# Mutating a minibinder against a bacterial DUF1579 protein

The target was a bacterial DUF1579 domain-containing protein with this sequence: MNPIETLAACAGTWSGPSTLQDPINNVAEESASTLVVTPVLGGRFVRMDYTWAYQGKPQEGSLLVGFDPKANTLSAQLIDTWHVGYGVMAFTGSPGADRTLTVRGSYAAPPGPDWGWRIDVAPGDGTLRITHYNVWPEGKEDLAVDSLYTRA

The starting design was a 91-residue helical minibinder: MSLEEHKRELRKARAEQERIIGKLRRGENVEETRKLAKRVFRRVINMATEFGMSNMTAMRAAQAFNRAVDEGKLDEALYVFNWVVDKELAR

Computed backbone of the complex, before any changes:
Amino acid sequence: MNPIETLAACAGTWSGPSTLQDPINNVAEESASTLVVTPVLGGRFVRMDYTWAYQGKPQEGSLLVGFDPKANTLSAQLIDTWHVGYGVMAFTGSPGADRTLTVRGSYAAPPGPDWGWRIDVAPGDGTLRITHYNVWPEGKEDLAVDSLYTRA
Amino acid sequence: MSLEEHKRELRKARAEQERIIGKLRRGENVEETRKLAKRVFRRVINMATEFGMSNMTAMRAAQAFNRAVDEGKLDEALYVFNWVVDKELAR
């Protein structure tokens, strides 16, 4: 099955806990999250619009996922009020064997070279899990965000 | 806070951190001084994110600084600290 078609089948409204690993305050912080999954451009892309909170302050973001069937490649763009601010973060990836979509991008932070960011989007049986990992320049991957949704 | 006030506070924090790192190089009250170094950088990070630095970048800088301080890699810690301050001073 085309991986974008699998994600498009998740269309609708979801809710669940989202947990941020916050190394600034050295805590794990859970917040209630809503997620709306919307196929767009005739299903060539799927837009995932979500809410969350940081220390009681509302946050929101959007992840746009696309798939090029000729190249067998995923693309994604992330905007998020807290993680990315006024920027847009771009990702590329490949479909996985277990229907998990994995995309990776990079960003500038010290000490350098660029750090990585990995996003997994994993549809399950009645669930949708979205996880983010921070990737140190030397390749160590740390869980940064874990959001587990069920249909609202 | 104005951009001028922001930059002034960052220069003050850099002078403070240089003094603190000097204490760590001399082995003075190491555990308490490491905590102080981390608090000063947390203040810098908070100022930077309030002025528009992405939290993805800010969180990684904080992680890298804390790791460098805990491992006694004081030149790396100052490099990370000054990377953030210099980026903000260039606004």

All structures and outcomes here were computed with a model that rated the interface, and none was measured.

The binder sat on the target mainly through helix 3. At the start of that helix, its N55 and M56 made backbone-to-backbone hydrogen bonds with target W82 and H83, while the preceding S54 rested on target V84. Binder M56, M59, R60 and Q63 lay along a largely nonpolar, tryptophan-rich surface, and R67 formed a salt bridge with target E138. On one flank, helix 2 reached target I24. On the other, helix 4 leaned on the target stretch from A108 to P111.

Each step mutated the best binder so far, called the parent, and was compared with it.

1. The first step combined N46I, T57W and A61E. N46 had no stable partner, T57 touched target A109 and hydrogen-bonded to the A108 backbone, and A61 lay against target P110. Predicted binding was weaker. I46 reached target I24 and W57 settled on target P110, but E61 only grazed that loop and the backbone pairing with target W82 was lost. Added bulk and charge may have suited the nonpolar loop poorly.

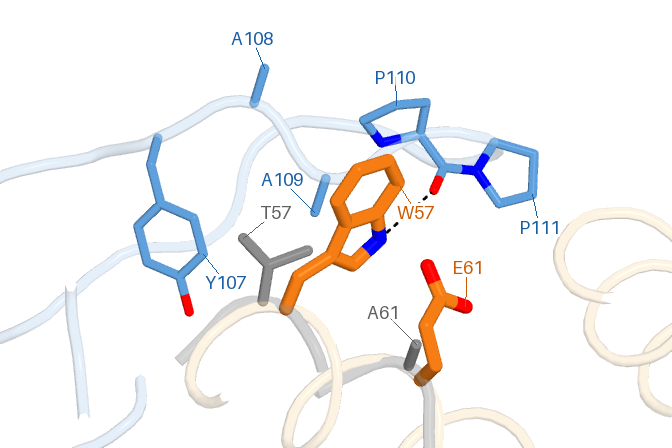
T57W and A61E are shown beside target Y107 to P111, with old side chains gray, new ones orange and target residues blue. Each close-up shows one of several predicted models, with close polar atoms joined by dashes; some don't hold up in repeat predictions, and the text doesn't count them.

2. R42M, I45L and A64P came next. R42 had hydrogen-bonded to the backbone of target I24, I45 had no lasting contact, and A64 skimmed target P110 and P111. The variant was far inferior by the score. It could not be placed reliably on the target, so there were no contacts to read. Proline disrupts helical hydrogen bonding, which made A64P, within helix 3, a plausible cause.

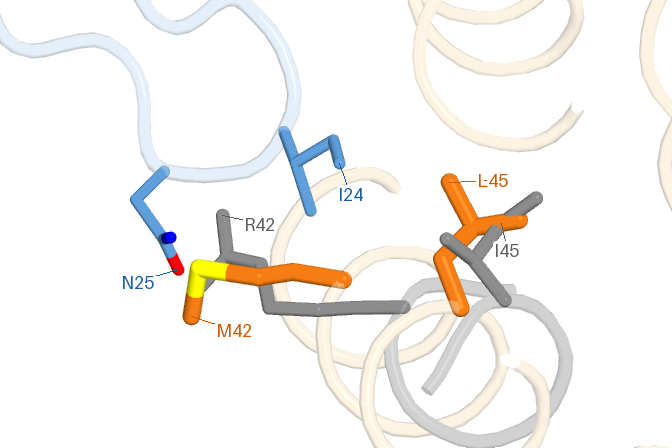
R42M and I45L are shown near target I24 and N25.

3. M59W replaced a methionine lying against target P23, I24 and W82, and E76Y replaced a glutamate that brushed target P111. Predicted binding was much weaker. W59 spread to target L20, Q21, N134 and A144, while Y76 found no regular partner. Both backbone pairings with target W82 and H83 disappeared, suggesting that the large ring wedged the start of helix 3 away.

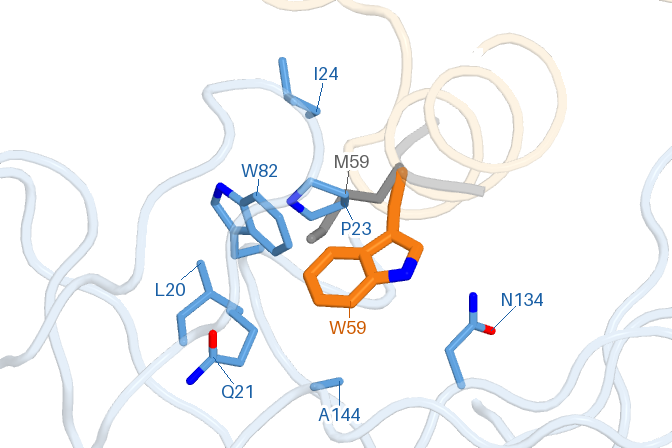
M59W is shown among target L20, Q21, P23, I24, W82, N134 and A144.

4. I45L was tried alone, at a helix 2 position with no stable target contact. The result was expected to be a weaker binder. L45 met target I24 and the binder shifted, bringing its R42 and N46 to target N25 but breaking both backbone pairings. In this parent, the gains on the flank apparently did not repay the shift.

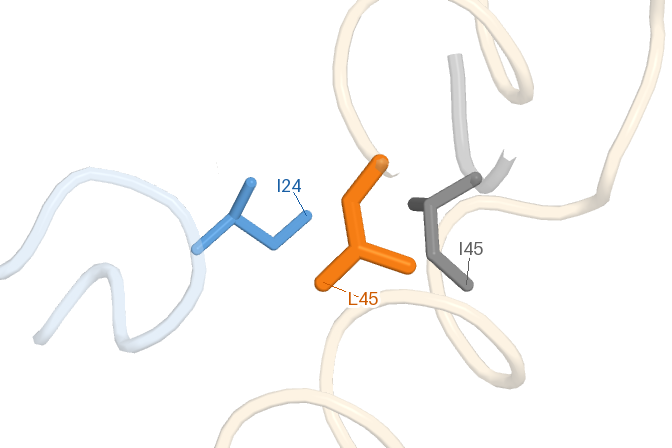
I45L is shown next to target I24.

5. A61Q and E76L changed the alanine resting on target P110 and the glutamate grazing target P111. By the score, the pair was far inferior. Q61 only skimmed the two prolines, L76 made no lasting contact, and binder T57 lost its hydrogen bond to target A108. As in step 1, a longer side chain at 61 may have fitted badly, though neither step isolated it.

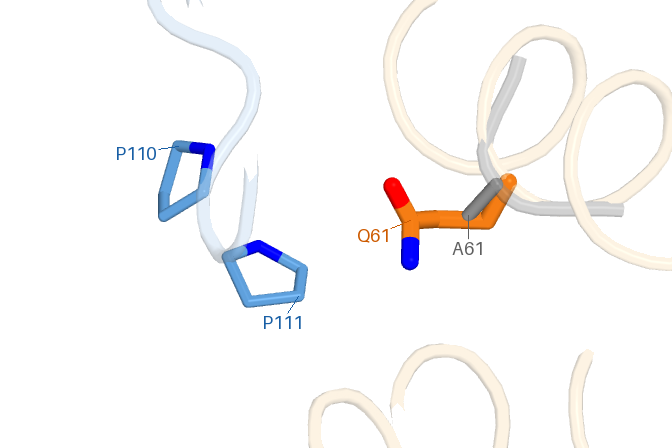
A61Q is shown beside target P110 and P111.

6. This step paired Q63I in helix 3 with W83Y in helix 4. Q63 had touched target P23 and W136, and W83 had covered target A108 to P110. Predicted binding was far weaker. I63 kept the glutamine's partners and added target W115, and Y83 lay on target P110 and P111, but hydrogen bonds to target W82 and A108 were lost. Isoleucine branches close to the backbone and may have seated the helix awkwardly, though Y83 could also have been responsible.

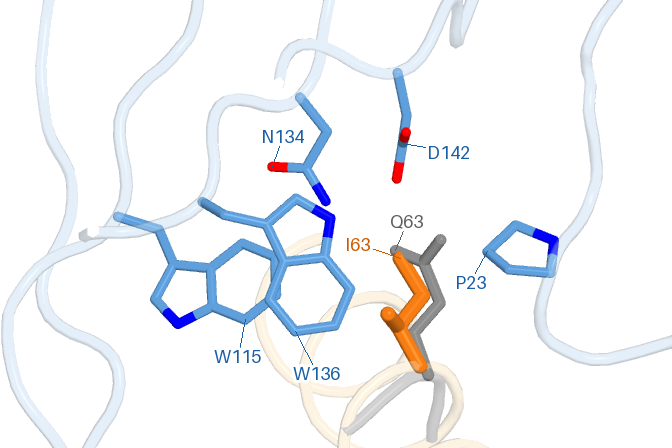
Q63I is shown with target P23, W115, N134, W136 and D142.

7. Q63L, A64M and W83S were made together. Q63 had contacted target P23 and W136, A64 had brushed target P110 and P111, and W83 had rested on target A108 to P110. Predicted binding was stronger, and this variant became the parent. L63 touched target P23, W115, N134 and D142, M64 reached target W115 and W136, and S83 nearly left the interface. Binder N66 also gained a hydrogen bond to the target P23 backbone. Nonpolar cover for the tryptophans probably helped offset the loss of both backbone pairings, but no single mutation could be credited.

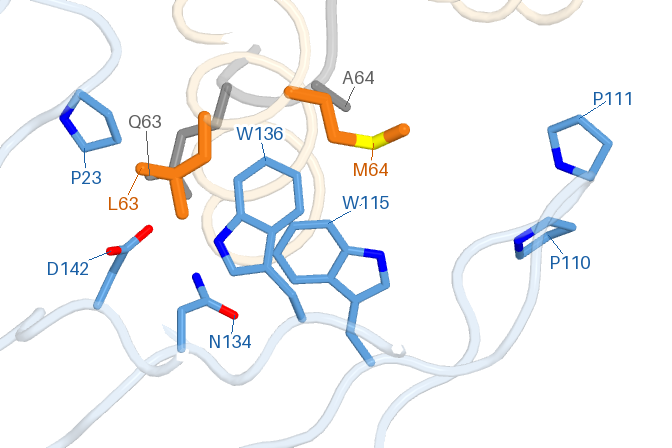
Q63L and A64M are shown with target P23, P110, P111, W115, N134, W136 and D142.

8. R42K, N46A and R60W followed. R42 had lain against target I24 and N25, N46 had grazed target I24, and R60 had stretched across target Y107, A109 and W115. A much weaker binder was predicted. K42 hydrogen-bonded to target N25, A46 had no stable contact, and W60 kept target A109 and W115 but missed Y107. A rigid ring perhaps could not follow the surface as arginine's flexible chain had.

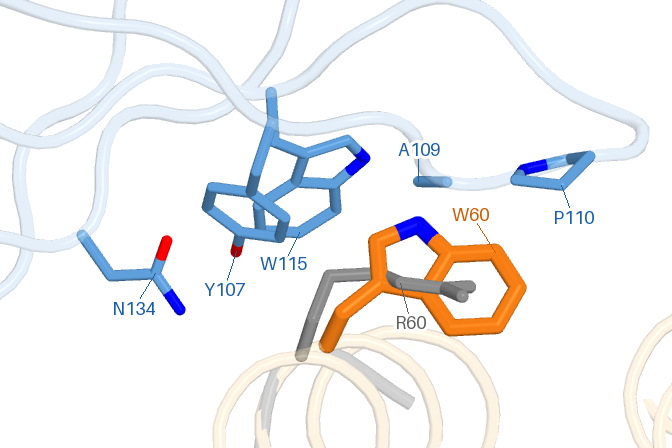
R60W is shown with target Y107, A109, P110, W115 and N134.

9. N55G removed a side chain at the start of helix 3 that had touched target W82 and hydrogen-bonded to its backbone. The variant was superior by the score and was carried forward. G55 and binder M56 regained the backbone pairings with target W82 and H83, and binder S54 returned to target V84. Having no side chain, glycine probably let the two main chains approach closely.

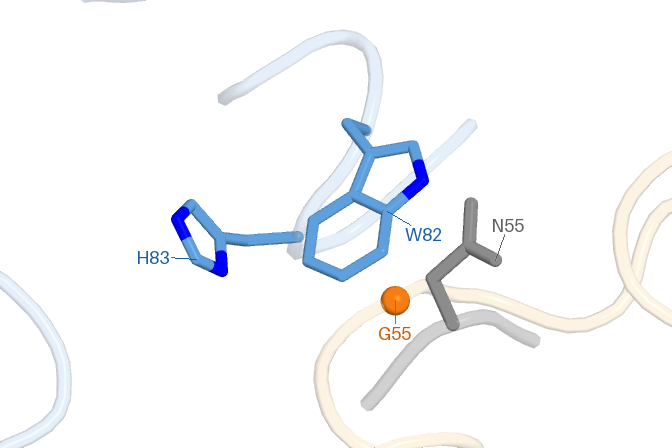
N55G is shown beside target W82 and H83.

10. G55I put a branched side chain on the residue whose backbone paired with target W82. Predicted binding became far weaker. I55 touched that tryptophan, but both backbone pairings and the contact with target V84 vanished. Glycine had now outranked both asparagine and isoleucine, suggesting that close approach mattered more here than side-chain contact.

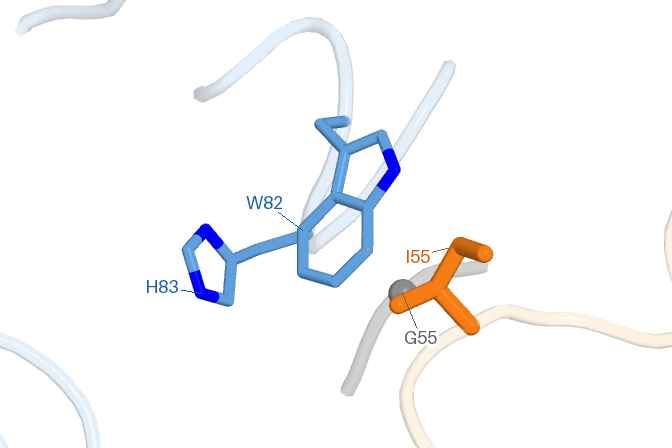
G55I is shown beside target W82 and H83.

11. M59Y and R67N altered two helix 3 positions. M59 had nestled among target L20, P23, W82 and W117, while R67 lay on target W136 and paired with E138. The outcome was far inferior by the score. Y59 hydrogen-bonded to the target Q21 backbone but kept only P23 of the methionine's partners, and N67 just grazed target W136. Either the lost nonpolar packing or the lost salt bridge could have accounted for the drop.

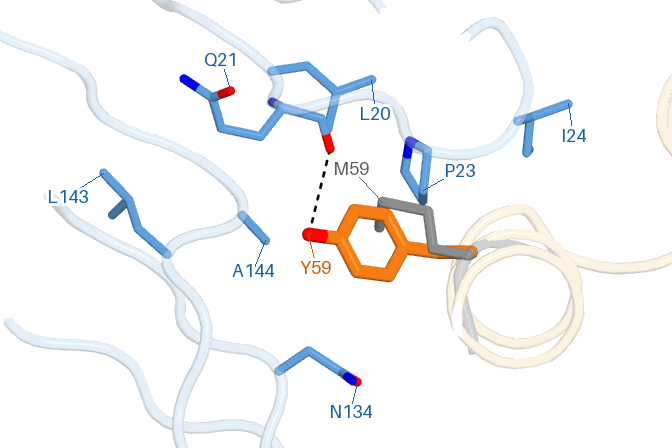
M59Y is shown among target L20, Q21, P23, I24, N134, L143 and A144.

12. R42G and I45L changed helix 2, where R42 touched target I24 and N25, and I45 by now touched target I24 as well. This variant was expected to be a stronger binder and became the parent. L45 held target I24, G42 scarcely reached it, and binder N46 gained a hydrogen bond to target N25. I45L alone had been unfavorable in step 4, so either removing the arginine supplied the gain or leucine fitted better in its changed surroundings.

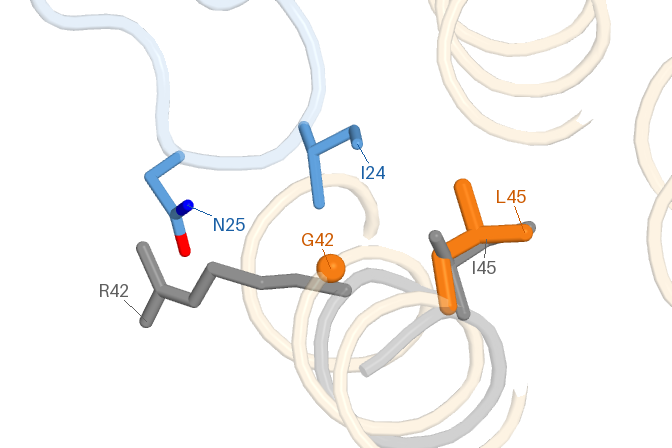
R42G and I45L are shown near target I24 and N25.

13. M56I replaced the methionine that sat against target M89, Y107 and W117 and paired with the H83 backbone. Predicted binding was essentially unchanged, and the parent was retained. I56 preserved all those contacts and also leaned on target H83. The site seemed to accept another nonpolar side chain of similar size.

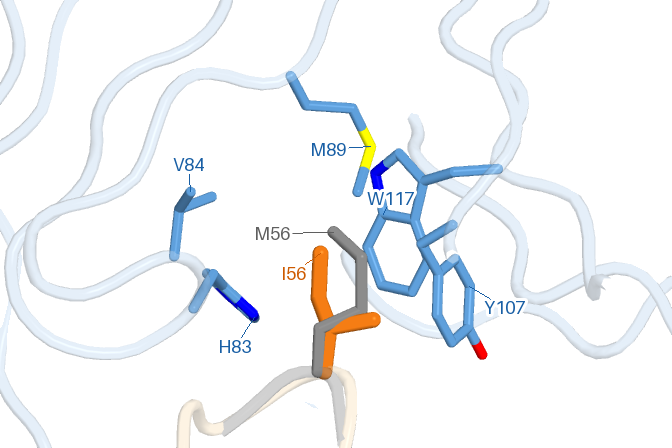
M56I is shown among target H83, V84, M89, Y107 and W117.

14. M56W and M59Y made both methionines aromatic. M56 had contacted target H83, M89, Y107 and W117, and M59 had contacted target L20, P23, I24, W82 and W117. The expected result was a far weaker binder. W56 stayed in its site but lost the backbone pairing with target H83, while Y59 gave up target L20, I24 and W117 for N134 and A144. Every variant with a ring at 59 had fared poorly, pointing to a shape mismatch, although each carried a second mutation.

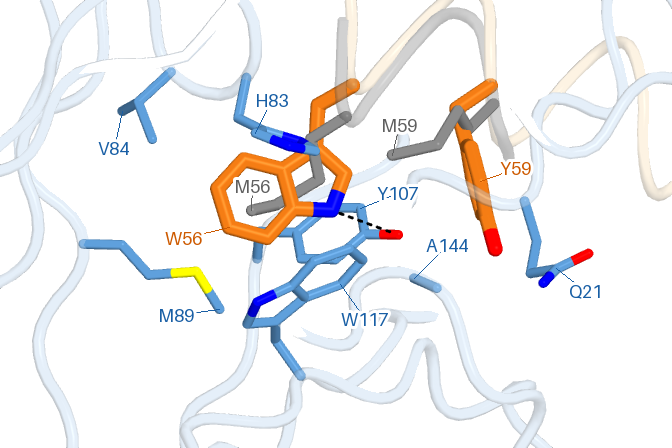
M56W and M59Y are shown with target Q21, H83, V84, M89, Y107, W117 and A144.

15. N46T changed the asparagine hydrogen-bonded to target N25, and A62L enlarged an alanine resting on target P23 and I24. The variant was inferior by the score. T46 lost the hydrogen bond and L62 found no new partners. Binder L45 and A58 left target I24, and binder N66 lost its bond to target P23, so the leucine may have pushed that loop away.

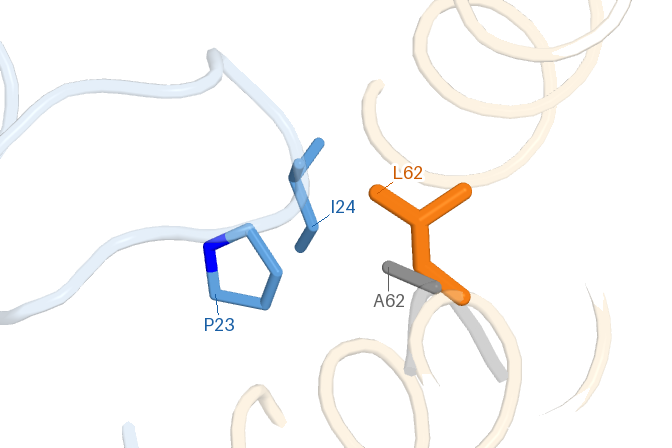
A62L is shown against target P23 and I24.

The best design overall came from step 12 and carried R42G, I45L, N55G, Q63L, A64M and W83S. Its interface was modelled with confidence, and its predicted binding was far stronger than that of the start. Its sequence was: MSLEEHKRELRKARAEQERIIGKLRRGENVEETRKLAKRVFGRVLNMATEFGMSGMTAMRAALMFNRAVDEGKLDEALYVFNSVVDKELAR

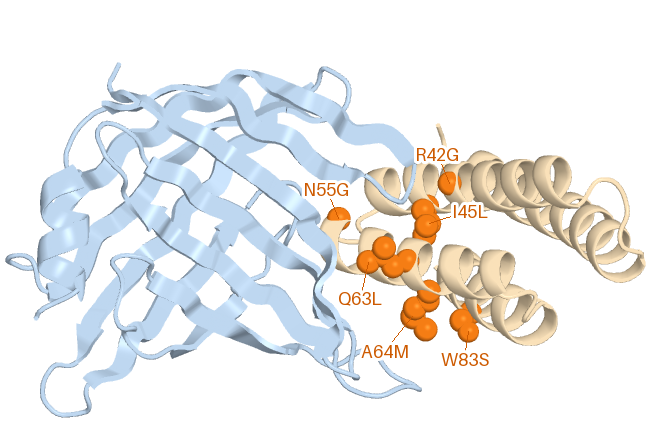
The whole final complex is shown with the target pale blue, the binder pale orange and the side chains that differ from the start as orange spheres.

The predictions favored an interface carried by helix 3. Glycine at binder position 55 had the clearest support, apparently because it allowed backbone pairing with target W82 and H83. Position 56 accepted methionine or isoleucine against target M89, Y107 and W117, and position 59 did best as a flexible methionine among target L20, P23, I24, W82 and W117. Nonpolar L63 and M64, favored as a set with S83, covered target W115.

Around that core, the best design kept R60 across target Y107, A109 and W115, and salt bridges from R67 to target E138 and from E50 to target K57. It held the target loop from P23 to N25 with L45, the small A58 and A62, and hydrogen bonds from N46 and N66.

The predictions disfavored bulk at binder position 55. Less certainly, since these mutations came in combinations, they also disfavored aromatic rings at 56, 57, 59 and 60, larger residues at 61 and 62, proline within helix 3, and a short neutral residue at 67. Overall, they favored medium-sized nonpolar side chains over the target's aromatic surface and small residues where its loops came close.